# Designing a minibinder against a DUF1905 domain-containing protein

The target is a DUF1905 domain-containing protein, shown here in whole or in part: MKDNKVEKFLAKIEIIGINPFVYIPDETLKTIFIQANKEKGKIPVRIKIDGNEFQQTLIKYSGHWRLYLNTPMRKSANKEVGQTASFEISFDPEKRLTPIHPKFIDALEKNKEAKSIFDNLRPSLQLEIIKYLSHLKTEESIEKNIVRAINFLLGKERFIGRDKP

The starting minibinder: QLSKFELFELVMEALHDHGMDGEFGELFIEIIQMPEEKFFQAAQSFLKKVKKRAGATDEEVQDFLMSMEQLKMEYDEQQ

Computed backbone of the complex, before any changes:
């Protein structure tokens, strides 16, 4: 079994509007497309710059694939627009597991109808609910949105921009 | 294809990656509940508020605003 090959390249840091970026060499992109088994949509990648690892998502915009460089990435490279930096890139095949919020587990346990509906949802919708709840920071927001999620499962309320499950 | 929820996730990830997922994250989590046509107007207004409160020259806020504009442009092209 072979892991995804890490591709190394040099690229000049350019700017489009206010967005610093580098172009990814065509040979490197072809390798990433092979690793990802696709050439469309978003492509998750692992990037390494001067020993520091970053996670990014490649998105094609106006016909071009660009690796945008945020402030931590530029600081890691210690480079500015116009300079050349060294990069490592590979497709990131790992799906991140987002744990179900414990209070959502408790709420589902207390409502067997909602739990049955949730367990039978298509996996992508289950994940949307789980991920949305994972972003909540305050106890007030968590409790409010768990109630919304239960009501959504029961067909009583809109949630996450959807009318029904 | 980039769905409304996928765009929401990219925004939340960008907020987290820039250390802005506290106060600004809590403001943004309600925007996805809006109808689709209002969602993008609200997201754009949100970005302007972030820029105004953090100052126009804050490099980290600029990186976040750039990421958000790129995501919106990509979404618009797919509609």
């Amino acid at each position: 079994m072979k892991d995804n090959k890490v591709e190394k390249f040099l690229a000049k840091i350019e700017i489009i509007g206010i967005n610093p970026f580098v172009y990814i060499p065509d040979e490197t992109l072809k390798t990433i497309f092979i690793q990802a088994n696709k050439e469309k949509g978003k492509i998750p990648v692992r990037i390494k710059i001067d020993g520091n690892e970053f996670q990014q998502t490649l998105i094609k915009y106006s016909g071009h694939w660009r690796l945008y460089l945020n402030t931590p990435m530029r600081k890691s490279a210690n480079k500015e627009v116009g300079q050349t930096a060294s990069f490592e890139i590979s497709f990131d095949p790992e799906k991140r597991l987002t744990p179900i919020h414990p209070k959502f587990i408790d709420a589902l346990e207390k409502n067997k109808e909602a739990k049955s509906i949730f367990d039978n949802l298509r996996p992508s919708l289950q994940l949307e609910i789980i991920k949305y709840l994972s972003h909540l920071k305050t106890e007030e927001s968590i409790e409010k949105n768990i109630v919304r999620a239960i009501n959504f499962l029961l067909g009583k309320e809109r949630f996450i921009g959807r009318d029904k499950p | 294809q980039l769905s409304k929820f996928e765009l929401f996730e990219l925004v939340m990830e960008a907020l987290h990656d820039h250390g802005m997922d506290g106060e600004f994250g809590e403001l943004f989590i309600e925007i996805i509940q809006m109808p689709e046509e209002k969602f993008f107007q609200a997201a754009q207004s949100f970005l302007k508020k972030v820029k105004k409160r953090a100052g126009a020259t804050d490099e980290e806020v600029q990186d976040f605003l750039m990421s958000m504009e790129q995501l919106k442009m990509e979404y618009d092209e797919q509609q």

Every structure and binding effect described here is a computed prediction, and none has been measured.

## The binder's helices against the target's Tyr132 and His135

The first mutant changes the binder's glutamine 33 to phenylalanine. From helix 2, Gln33 hydrogen-bonds to the target's Tyr132 and to the backbone of its Ile160, while its own backbone bonds to target Arg158. Predicted binding is weaker, with no reliable placement of the binder. A phenyl ring probably cannot replace the hydrogen-bonding amide. The starting sequence remains the working design, the baseline for comparison.

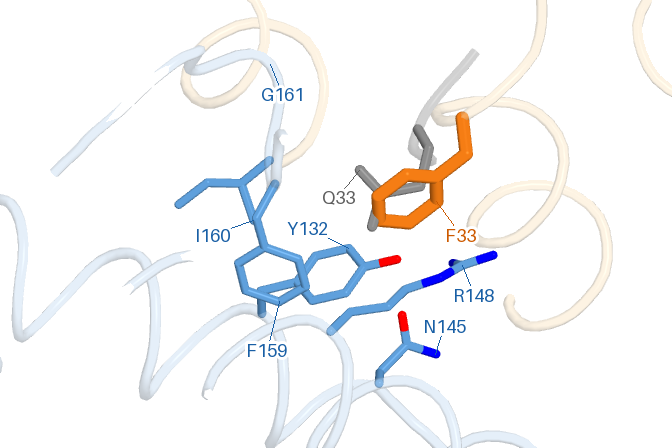
Glutamine 33 to phenylalanine near target Tyr132 and Ile160, with the old side chain gray, the new one orange and target residues blue. Throughout, dashed lines are the polar contacts of just the one model drawn; the text follows the consensus of the predictions, so the two can differ.

Next comes phenylalanine 5 to alanine, in helix 1, where the ring rests against target Glu128. This mutant is far less likely to bind, by the model, and its position is uncertain. A methyl group presumably covers too little of the target's helix.

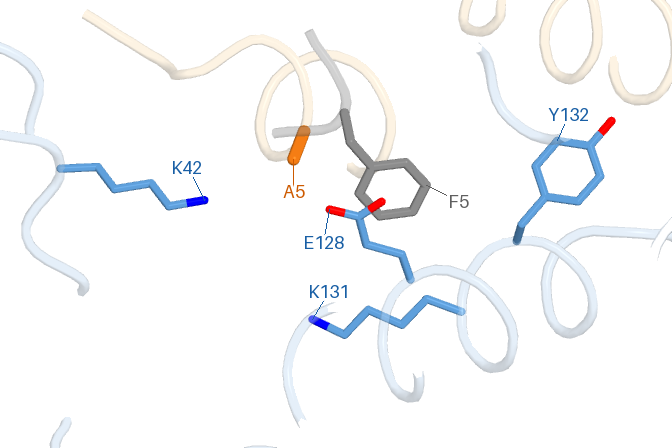
Phenylalanine 5 to alanine, overlaid on the earlier pose, with target Glu128, Lys131 and Tyr132.

Lysine 4 to arginine is paired with phenylalanine 5 to leucine. Lys4 only grazes target Gly161, and Phe5 lies against target Glu128. The pair underperforms in silico. The binder shifts: Arg4 settles against Gly161, Leu5 meets Glu128 and Lys131, and its Glu59 forms a salt bridge with target Lys75, while Gln33 loses its backbone bond to Arg158. Leucine may be a poorer fit than the ring, but either edit could be responsible.

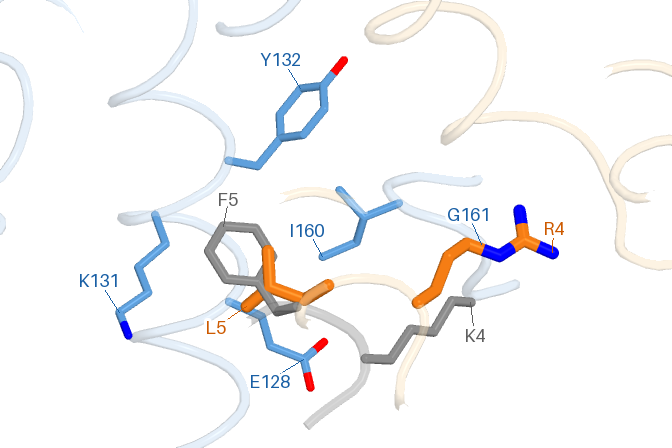
Lysine 4 to arginine and phenylalanine 5 to leucine, with target Glu128, Lys131 and Gly161.

Another mutant combines phenylalanine 8 to leucine with glutamate 60 to lysine. Phe8, in helix 1, nestles against target Tyr132 and His135; Glu60, in helix 4, has no stable partner on the target. Together the edits are expected to hurt binding, and no dependable complex emerges. Lost aromatic contact is a plausible cause, though the charge reversal may contribute.

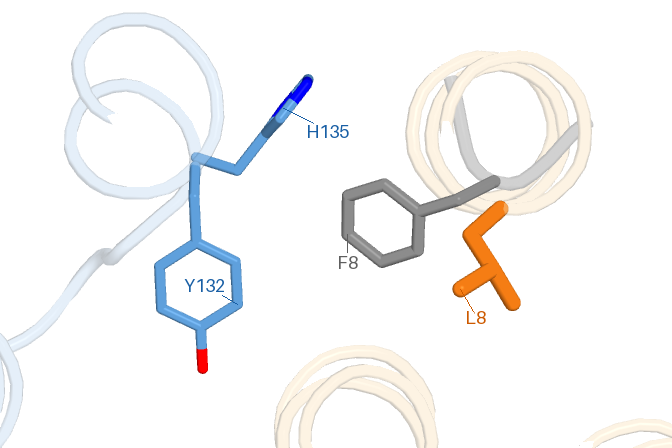
Phenylalanine 8 to leucine, with target Tyr132 and His135.

Glutamate 9 to isoleucine alters a helix 1 residue that lies along target Lys131 and His135 and hydrogen-bonds to the histidine. The edit is predicted to impair binding severely, leaving the pose unresolved. Isoleucine cannot make that bond, and it removes a negative charge that probably suits the neighboring lysine.

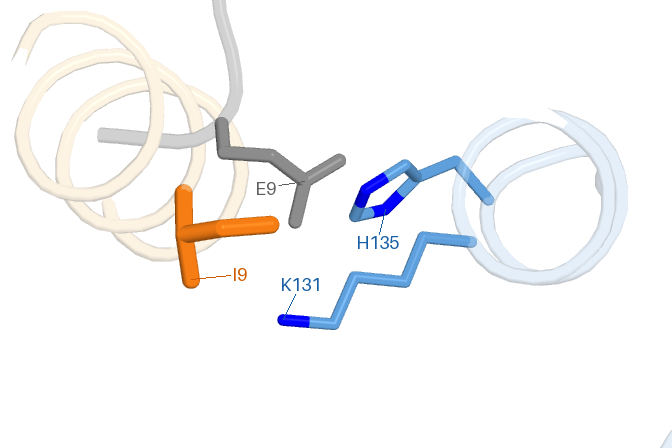
Glutamate 9 to isoleucine, overlaid on the earlier pose, with target Lys131 and His135.

Phenylalanine 5 to histidine now accompanies glutamine 33 to methionine, changing both the ring beside target Glu128 and the amide bonded to target Tyr132 and Ile160. Predicted binding is much weaker, without a trustworthy pose. Histidine is smaller and more polar than phenylalanine, and methionine lacks an amide, so both may play a part.

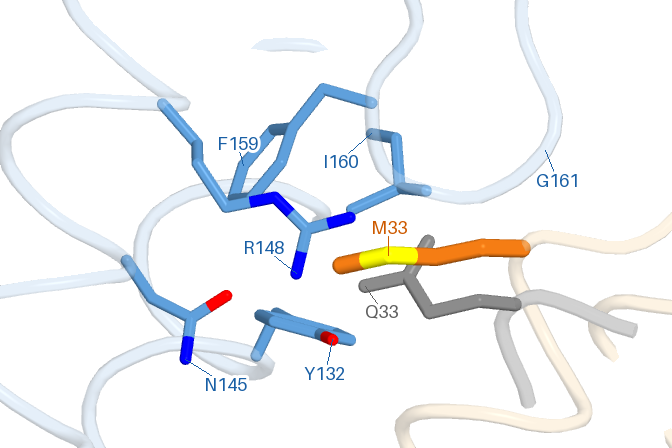
Glutamine 33 to methionine, with target Tyr132, Phe159 and Ile160.

## The binder's N-terminus and helix 4

Glutamine 1 to serine comes with aspartate 63 to glutamate, in helix 4. Neither original residue holds a lasting contact with the target. The mutant outperforms the working design in silico and replaces it, so both edits carry forward. The new residues also stay clear of the target. Elsewhere, binder Phe5 gains contact with target Lys131, and Gln33 meets target Phe159 while losing its backbone bond to Arg158. These contacts do not explain how the edits help, and neither edit can be credited alone.

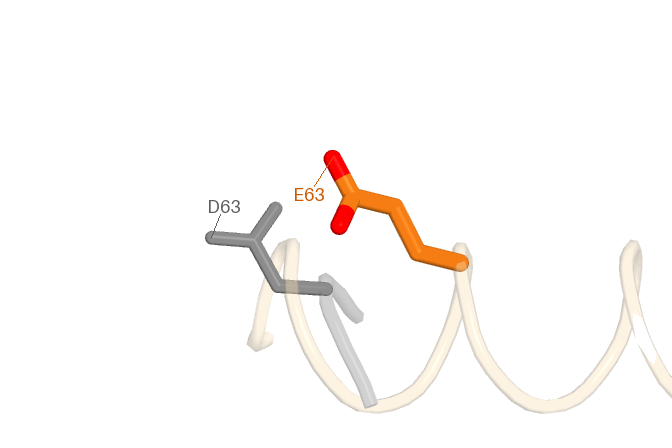
Aspartate 63 to glutamate, with the old binder overlaid on the new pose and no target residue near enough to draw.

## Helices 1 and 2 and the adjoining loop

Methionine 12 to isoleucine replaces the helix 1 side chain that leans on target His135. The model makes this mutant much less likely to bind and cannot place it with confidence. Methionine's long, flexible chain probably fits against the histidine in a way that a shorter, branched one cannot.

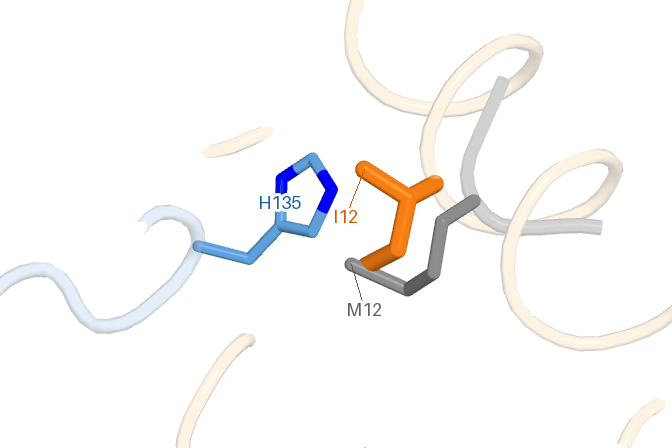
Methionine 12 to isoleucine, with target His135.

Lysine 4 to valine is combined with phenylalanine 8 to leucine. Lys4 brushes target Gly161, while Phe8 sits against target Tyr132 and His135. The mutant underperforms badly in silico, with no settled binding position. Leu8 has now appeared in both this and an earlier weaker mutant, which suggests the ring matters, though valine may add its own cost.

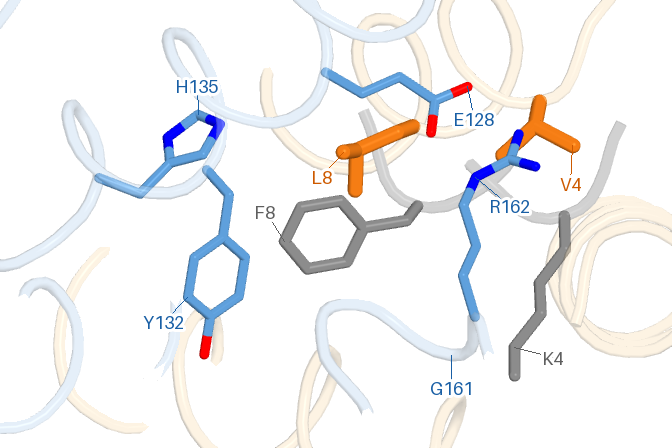
Lysine 4 to valine and phenylalanine 8 to leucine, overlaid on the earlier pose, with target Tyr132, His135 and Gly161.

In helix 2, the edit is isoleucine 29 to tyrosine. Ile29 touches target Tyr132, His135 and Leu136, and its backbone hydrogen-bonds to Tyr132. The change is expected to hurt binding greatly, and the complex is no longer well defined. With the backbone so near the target, there is probably no room for a large ring.

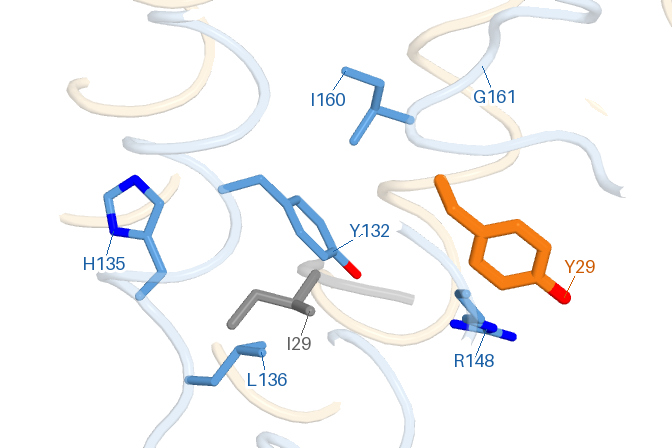
Isoleucine 29 to tyrosine, overlaid on the earlier pose, with target Tyr132, His135 and Leu136.

Glutamate 30 to aspartate shortens the helix 2 residue that forms a salt bridge with target Arg148. Predicted binding is far weaker. Asp30 finds no steady partner, and other contacts go too: binder Phe5 with target Lys131, binder His16 with the backbone of target Gln55, and binder Asp21 with target Asn70. The charge is unchanged, so the likely problem is reach: even a conservative edit can break a salt bridge.

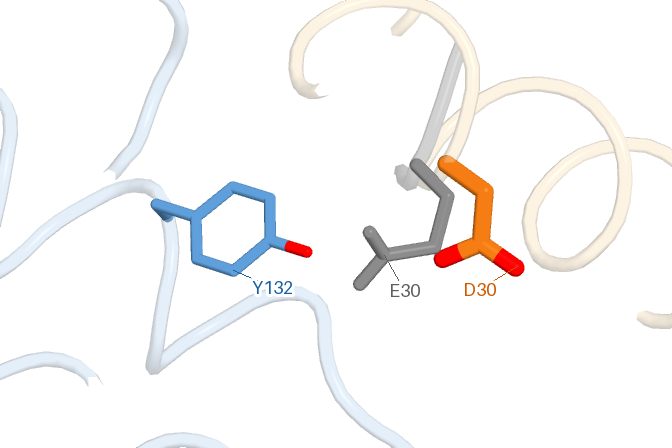
Glutamate 30 to aspartate, with the old binder overlaid on the new pose and target Tyr132 drawn.

Methionine 12 to threonine is joined by glutamine 33 to tyrosine. Met12 contacts target His135; Gln33 bonds to target Tyr132 and Ile160 and lies against Arg148 and Phe159. The combination is predicted to impair binding sharply and yields no credible pose. It echoes the earlier branched residue at 12 and ring at 33, so either edit could be at fault.

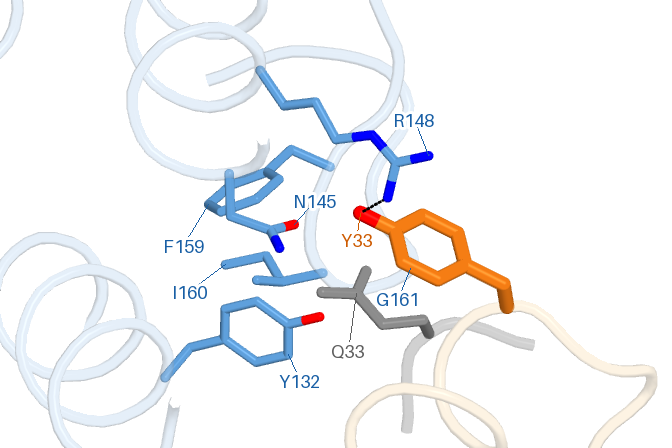
Glutamine 33 to tyrosine, with target Tyr132, Arg148, Phe159 and Ile160.

Proline 35 to tyrosine falls in the loop after helix 2, where the proline only skims target Arg158. Binding becomes far less likely, by the model, and the binder's placement is unclear. So light a contact hardly explains this; perhaps proline shapes the turn, or tyrosine crowds the target's loop.

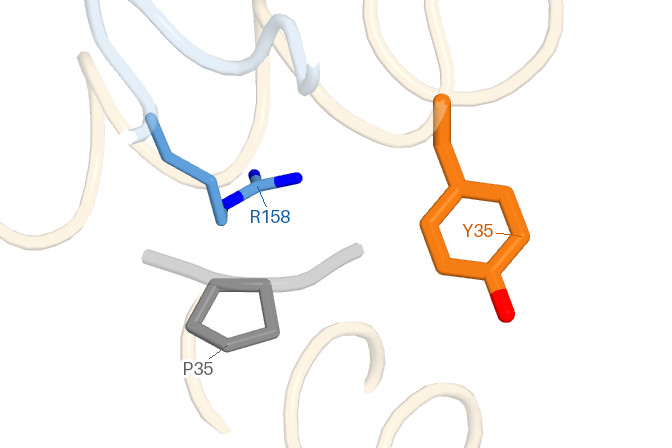
Proline 35 to tyrosine, overlaid on the earlier pose, with target Arg158.

## Contacts with the target's strands and loops

Phenylalanine 8 to glutamine is paired with histidine 18 to tyrosine. Phe8 meets target Tyr132 and His135, while His18, farther along helix 1, rests on the target's strand residues Ile59 and Tyr68. The pair is expected to hurt binding substantially, and no convincing arrangement is found. Glutamine gives up aromatic contact and tyrosine adds bulk against the strands, but their effects cannot be separated.

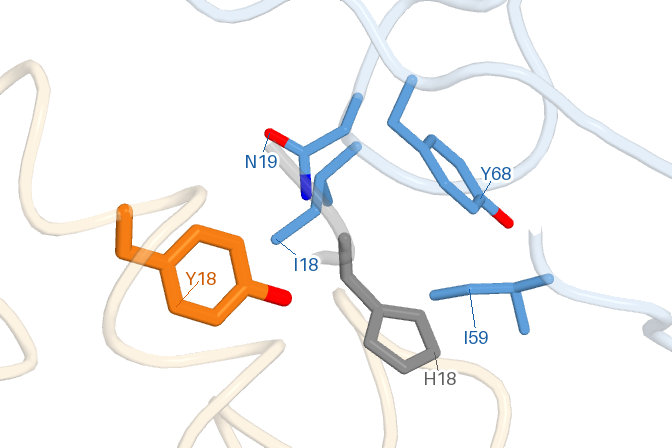
Histidine 18 to tyrosine, overlaid on the earlier pose, with target Ile59 and Tyr68.

Phenylalanine 5 to tryptophan comes with arginine 53 to methionine. Phe5 here touches target Glu128, Lys131 and Tyr132; Arg53, in helix 3, lies against Ile18 in a target loop. The mutant underperforms in silico. Trp5 keeps the same neighbors, but Met53 only grazes target Asn19. Binder Glu13 gains a salt bridge with target Lys42, among other new contacts, while binder Glu9 leaves target Lys131, and Ile32 and Gln33 lose their hydrogen bonds to target Gly161 and Tyr132, respectively. The larger ring may nudge the binder, or the lost arginine contact may matter.

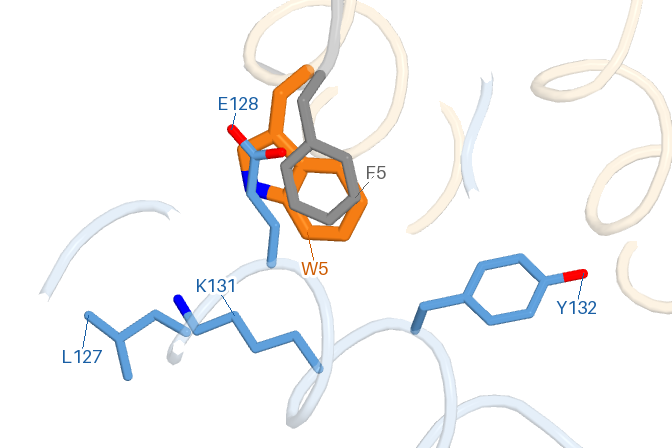
Phenylalanine 5 to tryptophan, with target Glu128, Lys131 and Tyr132.

Aspartate 21 to tyrosine changes a loop residue between helices 1 and 2 that hydrogen-bonds to target Asn70 and forms a salt bridge with target Lys137. Predicted binding is much weaker, and the model finds no reliable fit. A bulky, neutral ring is probably ill suited to a site occupied by a compact acid.

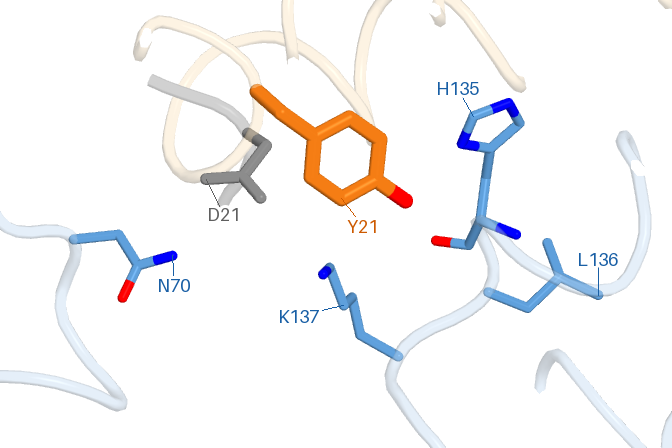
Aspartate 21 to tyrosine, overlaid on the earlier pose, with target Asn70 and Lys137.

## Helix 2 beside the target's Tyr132

Isoleucine 29 to alanine trims the side chain lying against target Tyr132, His135 and Leu136. The edit is predicted to improve binding and is carried forward. Ala29 keeps the backbone hydrogen bond and the contact with Tyr132, but no longer reaches the other residues. Binder Phe5 and Gln33 gain contact with target Ile160, and binder Glu26 bonds to the backbone of target Thr138, although Ile32 loses its backbone bond to target Gly161. Taken with the tyrosine result, this suggests a tight spot where a small residue lets the helix seat better.

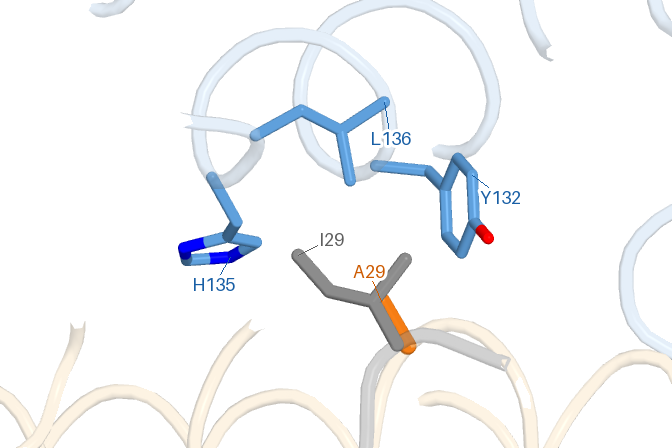
Isoleucine 29 to alanine, with target Tyr132, His135 and Leu136.

## What the target wants

The best design overall carries glutamine 1 to serine, isoleucine 29 to alanine and aspartate 63 to glutamate. Its predicted binding is far stronger than the starting design's, and its interface is modelled with confidence.

Its sequence: SLSKFELFELVMEALHDHGMDGEFGELFAEIIQMPEEKFFQAAQSFLKKVKKRAGATDEEVQEFLMSMEQLKMEYDEQQ

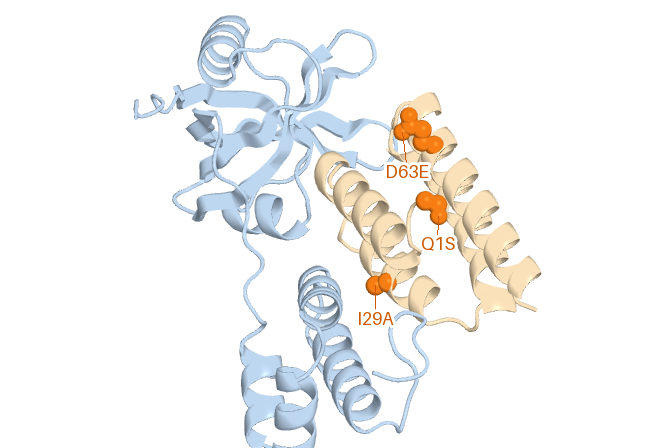
The final complex, with the target pale blue, the binder pale orange and side chains that differ from the start as orange spheres.

On binder helix 1, the predictions favor phenylalanine at 5, glutamate at 9 and flexible methionine at 12, facing target Glu128, Lys131 and His135. They also appear to favor an aromatic ring at 8 against target Tyr132 and His135, though that position is never edited alone. His16, Asp17 and His18 extend the modelled interface onto the target's strands, but their individual worth is untested.

On helix 2, they favor a small residue at 29 and a hydrogen-bonding glutamine at 33, both beside target Tyr132, with proline kept in the loop at 35. Binder acids meet the target's positive charges: Asp21 pairs with Lys137, and Glu30 with Lys144 and Arg148.

The predictions argue against large rings at 21, 29, 33 and 35, alanine at 5, isoleucine at 9 or 12, and a shortened acid at 30.